# Nanobody mutations against a Nocardia sigma-70-like protein

The target, a sigma-70-like protein from Nocardia (possibly one domain of it): MIYESNRSITSSITFEWADCLPGREEPAWELSWRPEPLLTREQARAAMELTEWCSGGAEPGKRAEEIAAELGTTVQHVMAVLHQRMLERGRP

The starting nanobody, numbered sequentially along the chain: QVQLVESGGGLVQVGGSLRLSCVVSGSDIDNSLMGWYRQAPGKRREMVADIYSADSPFYAGSVKGRFTISRDNAKKTSYLQMNNVKPEDTGVYYCRLAKFENYWGQGTQVTVSS

Predicted structure:
Amino acid sequence: MIYESNRSITSSITFEWADCLPGREEPAWELSWRPEPLLTREQARAAMELTEWCSGGAEPGKRAEEIAAELGTTVQHVMAVLHQRMLERGRP
Amino acid sequence: QVQLVESGGGLVQVGGSLRLSCVVSGSDIDNSLMGWYRQAPGKRREMVADIYSADSPFYAGSVKGRFTISRDNAKKTSYLQMNNVKPEDTGVYYCRLAKFENYWGQGTQVTVSS
């Protein structure tokens, strides 16, 4: 479940997040697993949806592929990055 | 409204120990993730440790076995016990509360001298 405010986007199922850097004009949002480039709020929200799908083990659909493309990446790359971050953290 | 205040930072010799505290005001910390992150000059903020409950601490590989995270929900406080510190532990240490939002403290400086 995604929690969104004006300053932060968090999740009930992953430790990944997006935060709005204070005092910046858009793009101003930083992802925990991909700090650059900074994102607009809409891009950060979409990126966190993609993050949850890729973290939950469910097969991502066309929307996930569309979001990844808009971010200049692929679902496969995102899954690999998040998997590596999970391995470094250890299994919960 | 919600505020996190770190304390306990300072200068410590290599091999020494330091205890950081993070006191939360404006919210309880029940059913939340408390975490400690650090940032060295010119580097990105990185996770050091976090804890969902007293029985579920998690550590970055670089600090495992040396650092201990704990929490006291009645005092709205998280602790980071740093033992056998190394020069690479130098940085600004930030407390994180993840509940309905990400809340960050202002940071406390830790400097490890050789």

Every structure and outcome here was computed, and none was measured at the bench.

## The CDR2 and CDR3 contacts

The Phe58Tyr + Arg96Trp design's predicted affinity for the target decreased relative to the starting nanobody, the first incumbent. Originally, Phe58 in CDR2 lay against target Glu88 and Arg89, while Arg96 in CDR3 rested on target Trp17. The mutations added a hydroxyl to one side chain and replaced the other's positive charge with a bulky indole. No reliable complex emerged, so there were no new contacts to explain the loss.

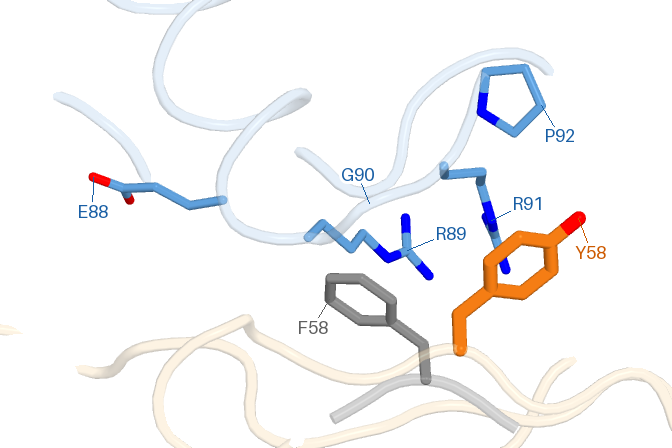
Phe58Tyr near target Glu88, Arg89 and Arg91, with the old side chain in gray, the new one in orange and target residues in blue. Here and below, any dashes link polar atoms that lie close in one sampled model; the text follows the consensus of the predictions, so the two can differ.

Swapped into the incumbent, Asp50Thr + Phe100Gln impaired predicted binding. Binder Asp50 had formed a salt bridge with target Arg89, whereas Phe100 only grazed target Tyr3 and Thr10. The variant's placement was uncertain. Neutral threonine cannot keep an ion pair, which made position 50 the likelier culprit, although the two mutations were not separated.

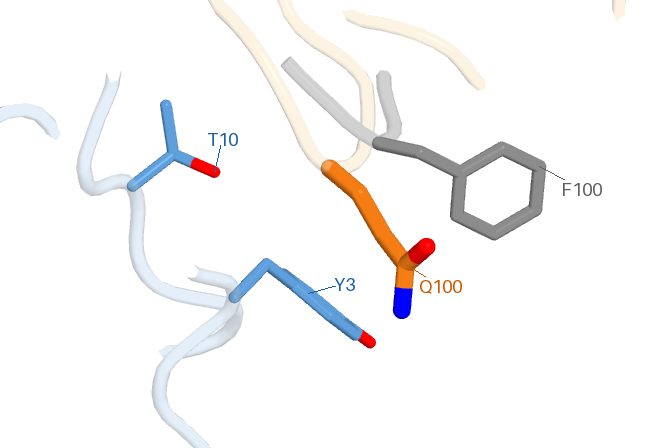
Phe100Gln beside target Tyr3 and Thr10, with the variant overlaid on the incumbent's pose.

The modelled affinity of Phe58Asn + Arg96Lys came out behind the incumbent's. Asparagine removed the ring that had covered target Glu88 and Arg89. Lysine kept the charge beside target Trp17 but lacked arginine's flat guanidinium group, which can stack on an indole. Losing these flat surfaces may have mattered, but there was no dependable structure to check.

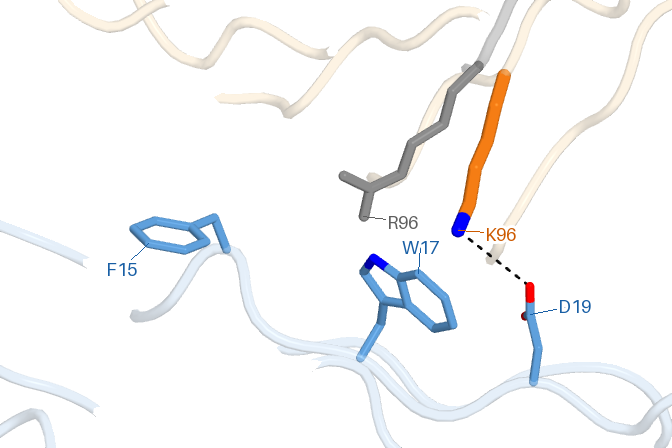
Arg96Lys among target Phe15, Trp17 and Asp19.

For Phe58Asn + Lys99Val, predicted binding moved in neither direction to speak of, and the incumbent stayed. The smaller Asn58 still met target Arg89 but no longer reached Glu88. Val99, like the lysine before it, only brushed target Tyr3 and Thr10. Elsewhere, binder Met47 settled against target Arg89, and binder Glu101 gained a salt bridge with target Arg7. The ring at 58 was therefore dispensable in this combination, perhaps because those contacts compensated.

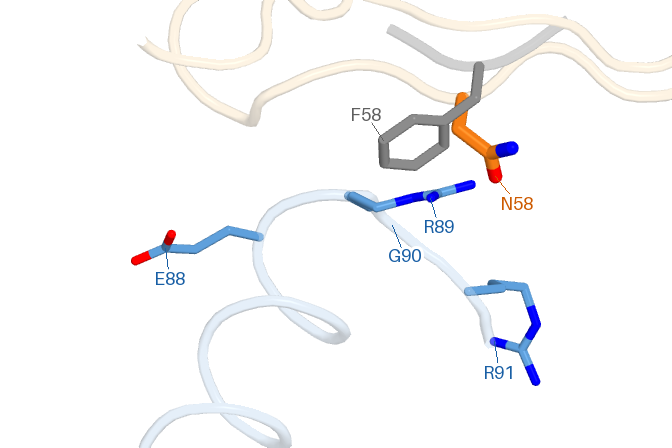
Phe58Asn next to the target stretch from Glu88 to Arg91.

For the Ser56Asn + Phe58Ile design, computed affinity fell relative to the incumbent. Binder Ser56 had no persistent contact with the target, and isoleucine put a branched aliphatic group in place of the ring against target Glu88 and Arg89. The complex was poorly defined. Since asparagine had just been tolerated at 58, loss of the ring was not a sufficient explanation.

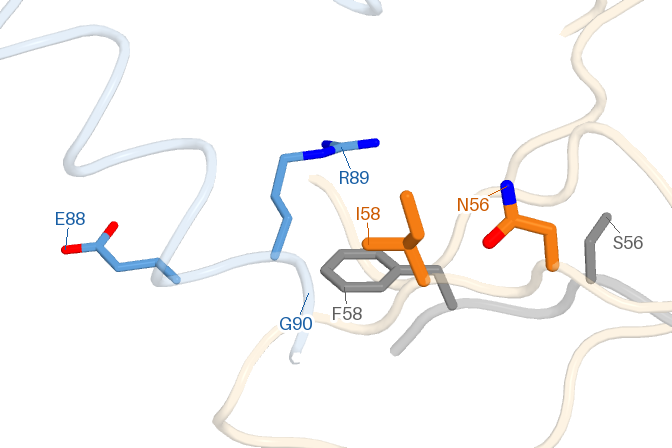
Ser56Asn + Phe58Ile near target Glu88, Arg89 and Gly90.

## CDR3 along the target's N-terminal segment, with CDR2

Asp50Glu + Glu101Tyr was predicted to be detrimental to binding. Glutamate kept the charge that paired with target Arg89, but carried it one methylene farther out. Tyrosine replaced a carboxylate side chain that had touched and hydrogen-bonded to target Ser5. Either could have upset a polar contact's geometry, though no trustworthy bound arrangement was available to show it.

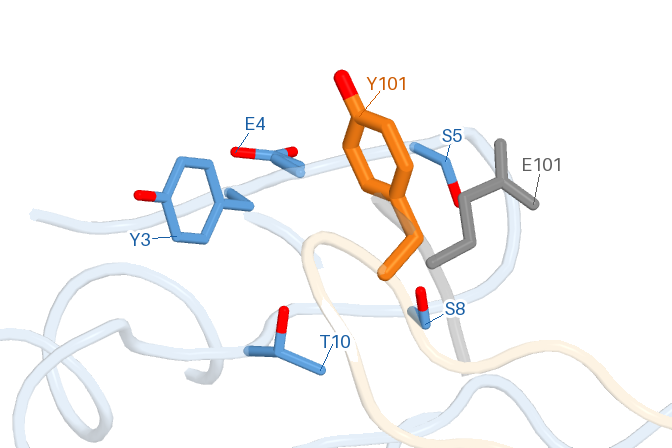
Glu101Tyr alongside target Tyr3, Ser5, Ser8 and Thr10.

The Phe58Arg + Phe100Ala design's expected affinity decreased. In the incumbent's arrangement, Arg58 would have faced both the negative Glu88 and the positive Arg89 of the target, a mixed electrostatic setting. Alanine also removed the ring that skimmed target Tyr3 and Thr10. The nanobody found no clear position, leaving the cause open.

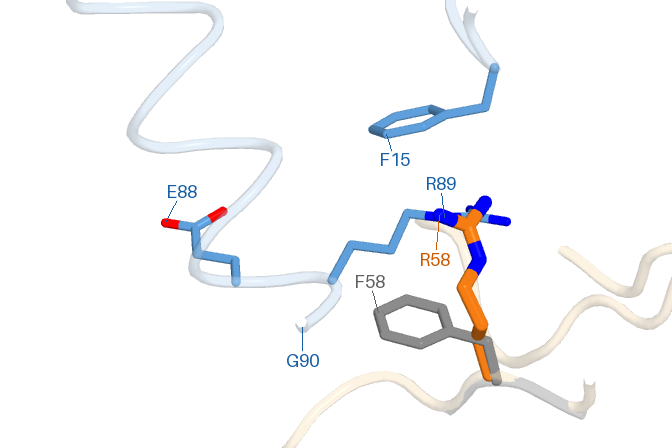
Phe58Arg superimposed on the incumbent's pose, near target Phe15, Glu88 and Arg89.

Introduced into the incumbent, Lys99Gln + Phe100Leu weakened modelled binding. Both original CDR3 residues had made only glancing contact with target Tyr3 and Thr10. The pair removed a positive charge and traded an aromatic ring for a smaller hydrophobic group. The resulting complex was uncertain, and such light contacts did not explain the decline.

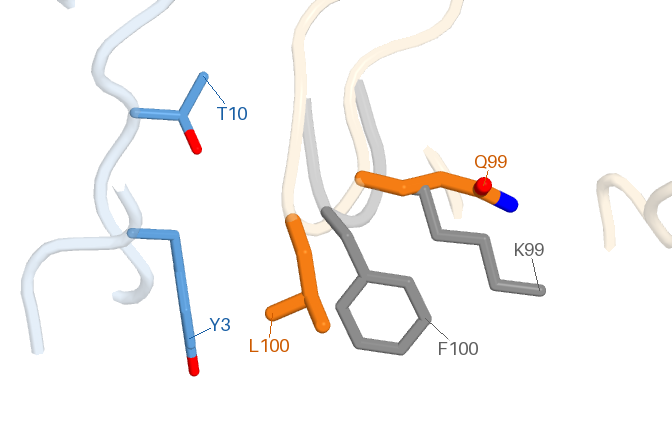
Lys99Gln + Phe100Leu beside target Tyr3 and Thr10.

Set against the incumbent, Arg96Thr + Glu101Ser came out behind in predicted affinity. Both mutations shortened side chains that had reached the target, Arg96 to its Trp17 and Glu101 to its Ser5. Threonine and serine may have been too short to bridge those gaps, although the prediction settled on no firm arrangement. The starting nanobody remained the incumbent.

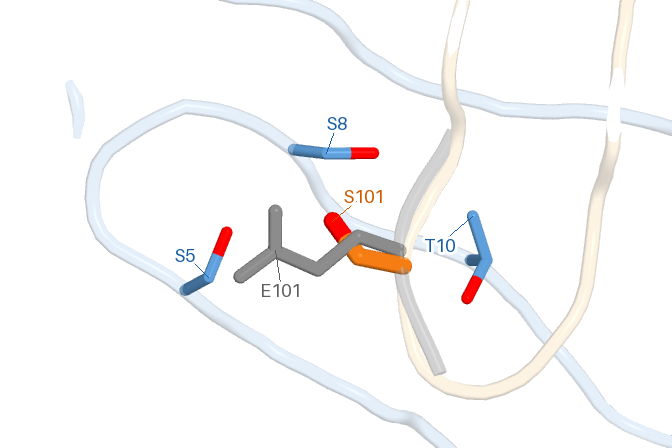
Glu101Ser overlaid on the incumbent's pose, with target Ser5, Ser8 and Thr10.

## Around target Trp17, Arg89 and Arg91

With Leu33Gln + Arg96Trp, predicted binding moved upward, and this design became the incumbent. In CDR1, Leu33 had lacked a stable target contact, whereas Gln33 lay against target Phe15 and hydrogen-bonded to target Arg91. Trp96 kept the contact with target Trp17, now indole against indole. Binder Asp50, Tyr52 and Asn102 gained packing against target Arg89, Arg91 and Ser8, respectively, while framework Arg44 left target Pro35.

An amide can accept a hydrogen bond from arginine, which leucine's side chain cannot, so Gln33 plausibly supplied a new anchor. Arg96Trp had earlier lost alongside Phe58Tyr, so tryptophan did not guarantee a gain. The credit belonged to the pair.

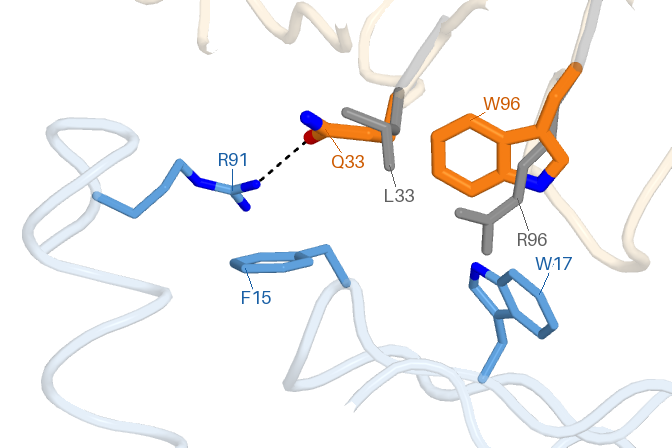
Leu33Gln + Arg96Trp with target Phe15, Trp17 and Arg91, the old binder overlaid on the new pose.

For Tyr52Val + Phe58Tyr, expected affinity fell sharply relative to the new incumbent. Binder Tyr52 had rested against target Arg91, and Phe58 against target Glu88 and Arg89. No credible complex was obtained. Valine offers an arginine much less surface than an aromatic ring does, making it the more suspicious mutation, but it was not tested alone.

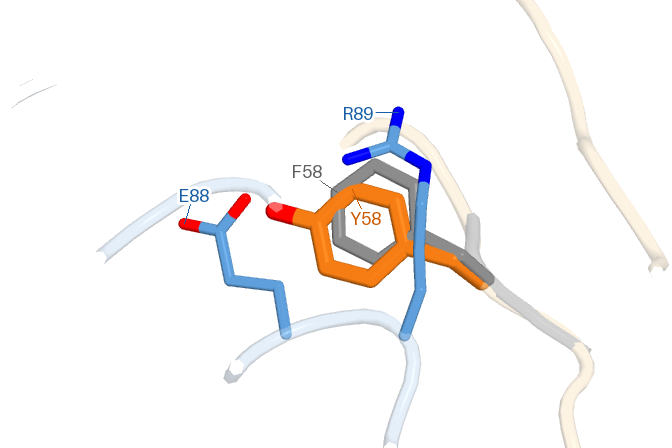
Phe58Tyr placed on the incumbent's pose beside target Glu88 and Arg89.

Phe58Tyr + Asn102Ile was strongly beneficial for predicted binding, and both mutations were carried forward. Tyr58 kept the packing against target Glu88 and Arg89. In CDR3, Ile102 gave up asparagine's hydrogen bond to target Asp19 but retained the backbone hydrogen bond to target Ser8. It still lay against target Ser8 and Trp17 and now reached Thr10 too. Binder Arg45 also gained contact with target Leu21, and Glu101 with target Ser5.

A branched hydrocarbon may have suited the surface formed by an indole and threonine's methyl group better than an amide did. Still, neither mutation's share of the gain was isolated.

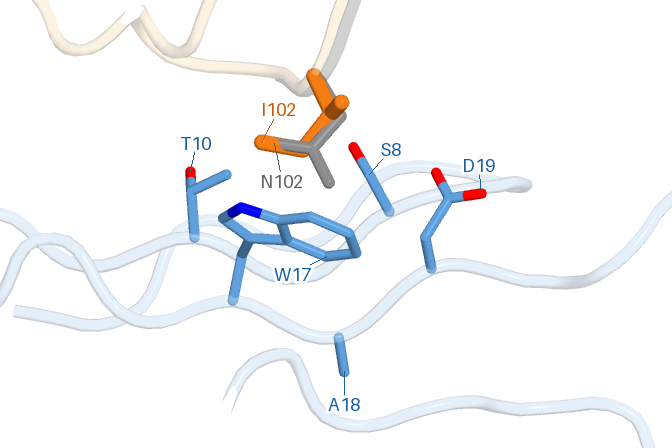
Asn102Ile among target Ser8, Thr10, Trp17 and Asp19.

The Asp50Lys + Ser56Tyr design's computed affinity decreased greatly. Binder Asp50 had both touched target Arg89 and formed a salt bridge with it, so lysine would have brought like charges together. Tyrosine added bulk where Ser56 had only skimmed target Arg89 and Gly90. Repulsion and crowding were both reasonable suspects, but the variant could not be placed reliably.

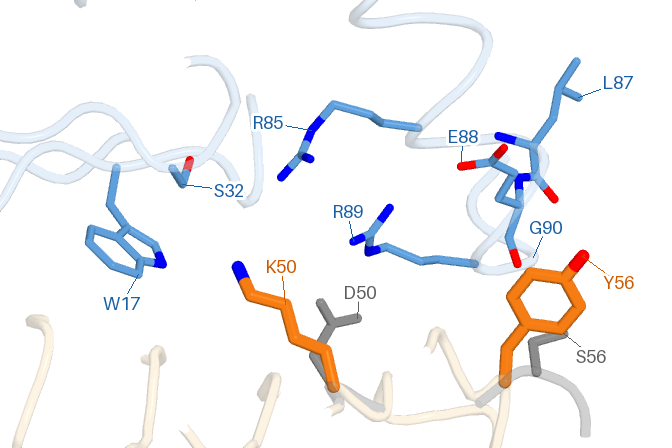
Asp50Lys + Ser56Tyr overlaid on the incumbent's pose, near target Trp17, Glu88, Arg89 and Gly90.

Swapped into the incumbent, Gln33Glu + Asp50Gln severely impaired predicted binding. In effect, this moved a negative charge from position 50, opposite target Arg89, to position 33, where glutamine had hydrogen-bonded to target Arg91. No well-defined complex resulted. Any attraction to Arg91 apparently failed to make up for disturbing the existing polar contacts.

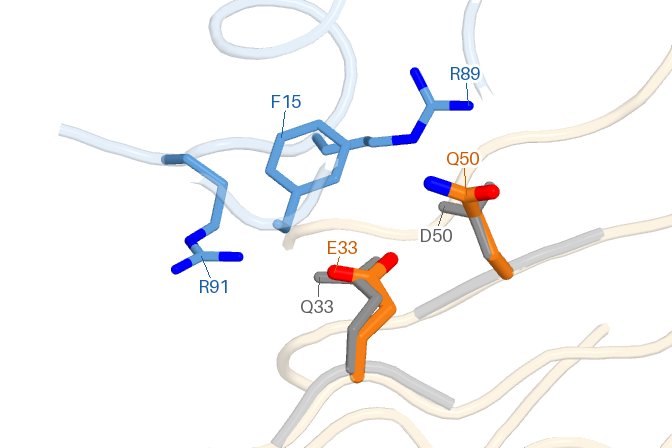
Gln33Glu + Asp50Gln superimposed on the incumbent's pose, with target Phe15, Arg89 and Arg91.

## The contacts at target Tyr3, Thr10 and Glu88

The modelled affinity of Lys99Gln + Phe100Leu, set against the current incumbent, came out ahead, and the pair was kept. Gln99 grazed target Thr10 just as lysine had. Leu100 preserved what Phe100 had by then acquired: packing against target Tyr3 and a backbone hydrogen bond to target Thr10. Framework Arg44 lost a salt bridge with target Glu30, so the contacts did not explain the gain.

The same pair had lost in the starting nanobody. Its effect depended on the background, possibly because the intervening mutations had seated CDR3 more closely against the target.

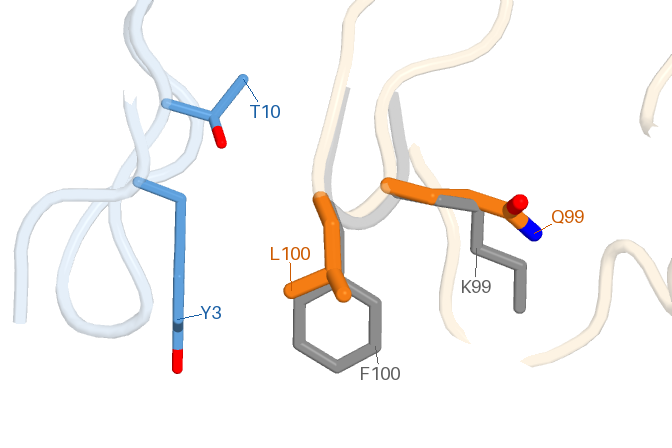
Lys99Gln + Phe100Leu next to target Tyr3 and Thr10.

With Gln99Arg + Leu100Ala, predicted binding moved steeply downward from the new incumbent. Arginine restored a positive charge at a position that hardly met target Thr10. Alanine could in principle keep the backbone hydrogen bond to that threonine, but offered little side chain for target Tyr3. Lost packing was a plausible cause, though the bound geometry was unresolved.

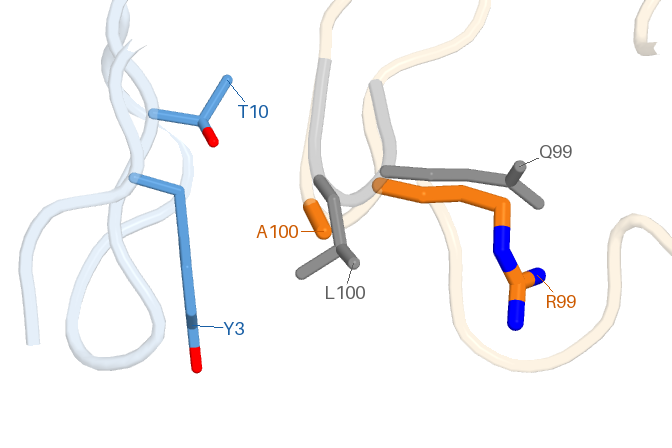
Gln99Arg + Leu100Ala overlaid on the incumbent's pose beside target Tyr3 and Thr10.

For Tyr58Phe + Leu100Gly, expected affinity fell far below the incumbent's. By this stage, binder Tyr58 hydrogen-bonded to target Glu88 as well as lying against Glu88 and Arg89, and phenylalanine lacked the hydroxyl for that bond. Glycine removed the side chain facing target Tyr3 and probably loosened CDR3. Either could have contributed, and no convincing complex was found.

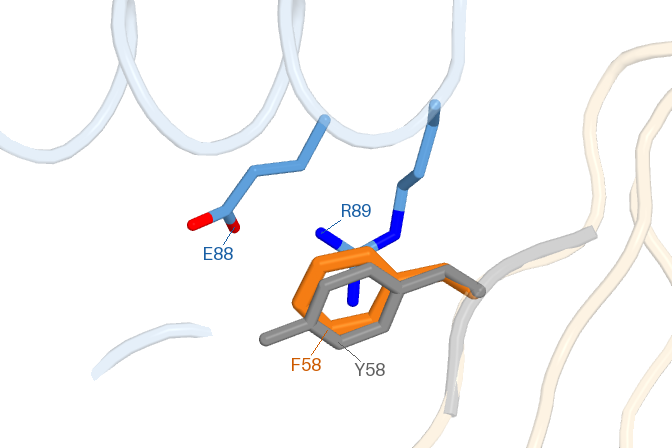
Tyr58Phe placed on the incumbent's pose, with target Glu88 and Arg89.

Tyr58His + Leu100Ala was highly detrimental to modelled binding. Histidine's smaller ring may not have reached target Glu88 as tyrosine did, and alanine again cut back the surface offered to target Tyr3. The nanobody's position was again uncertain. Every design with alanine or glycine at 100 lost, consistent with a need for bulk there, although each carried a second mutation.

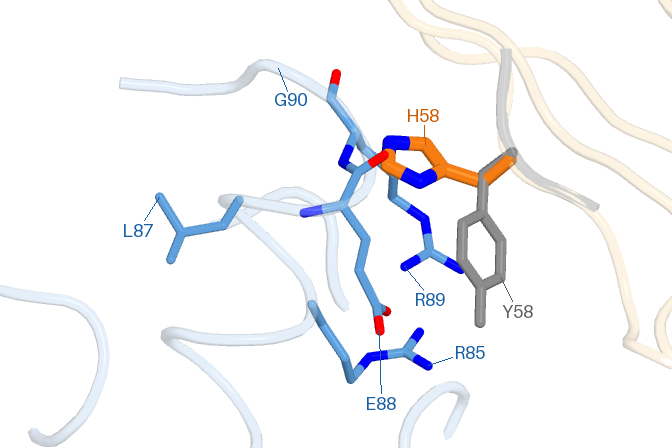
Tyr58His superimposed on the incumbent's pose, near target Arg85, Glu88 and Arg89.

## The whole interface

The best design carried Leu33Gln + Phe58Tyr + Arg96Trp + Lys99Gln + Phe100Leu + Asn102Ile. It was predicted to bind far better than the starting nanobody, and its interface was modelled with confidence.

Its sequence: QVQLVESGGGLVQVGGSLRLSCVVSGSDIDNSQMGWYRQAPGKRREMVADIYSADSPYYAGSVKGRFTISRDNAKKTSYLQMNNVKPEDTGVYYCWLAQLEIYWGQGTQVTVSS

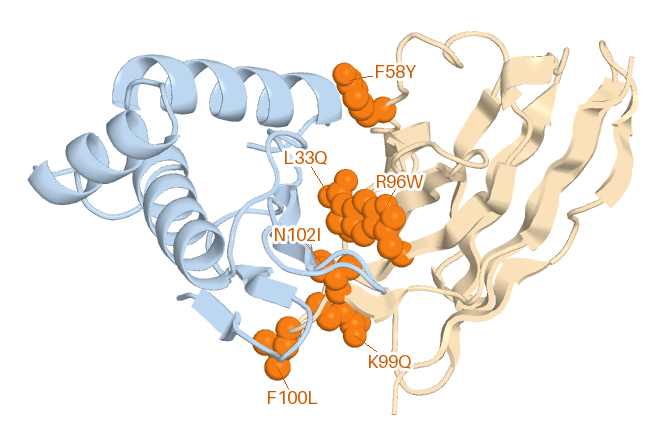
The final complex, with the target in pale blue, the binder in pale orange and the side chains that differ from the start as orange spheres.

The predictions favored aromatic and aliphatic side chains around target Trp17, supplied by binder Trp96 and Ile102 together with framework Tyr37 and Trp104. They also favored a sizeable hydrophobic residue at 100 against target Tyr3, with backbone hydrogen bonds from binder positions 100 and 102 to target Thr10 and Ser8. Position 99 made little direct contact.

At the target's C-terminal end, the favored set was Asp50 paired with target Arg89, Gln33 and Tyr52 meeting target Arg91, and Tyr58 hydrogen-bonded to target Glu88. In the framework, Arg44 formed a salt bridge with target Glu36, and Arg45 with target Asp19 and Glu30, though neither arginine was tested by mutation.

The predictions argued against replacing Asp50, since designs with threonine, glutamate, lysine or glutamine there all lost. They also disfavored designs that shrank position 100 to alanine or glycine, replaced Glu101 or removed the ring at 52. All of these preferences came from paired mutations, and one pair reversed its outcome between backgrounds, so a rejected mutation can be worth retesting once the interface around it has changed.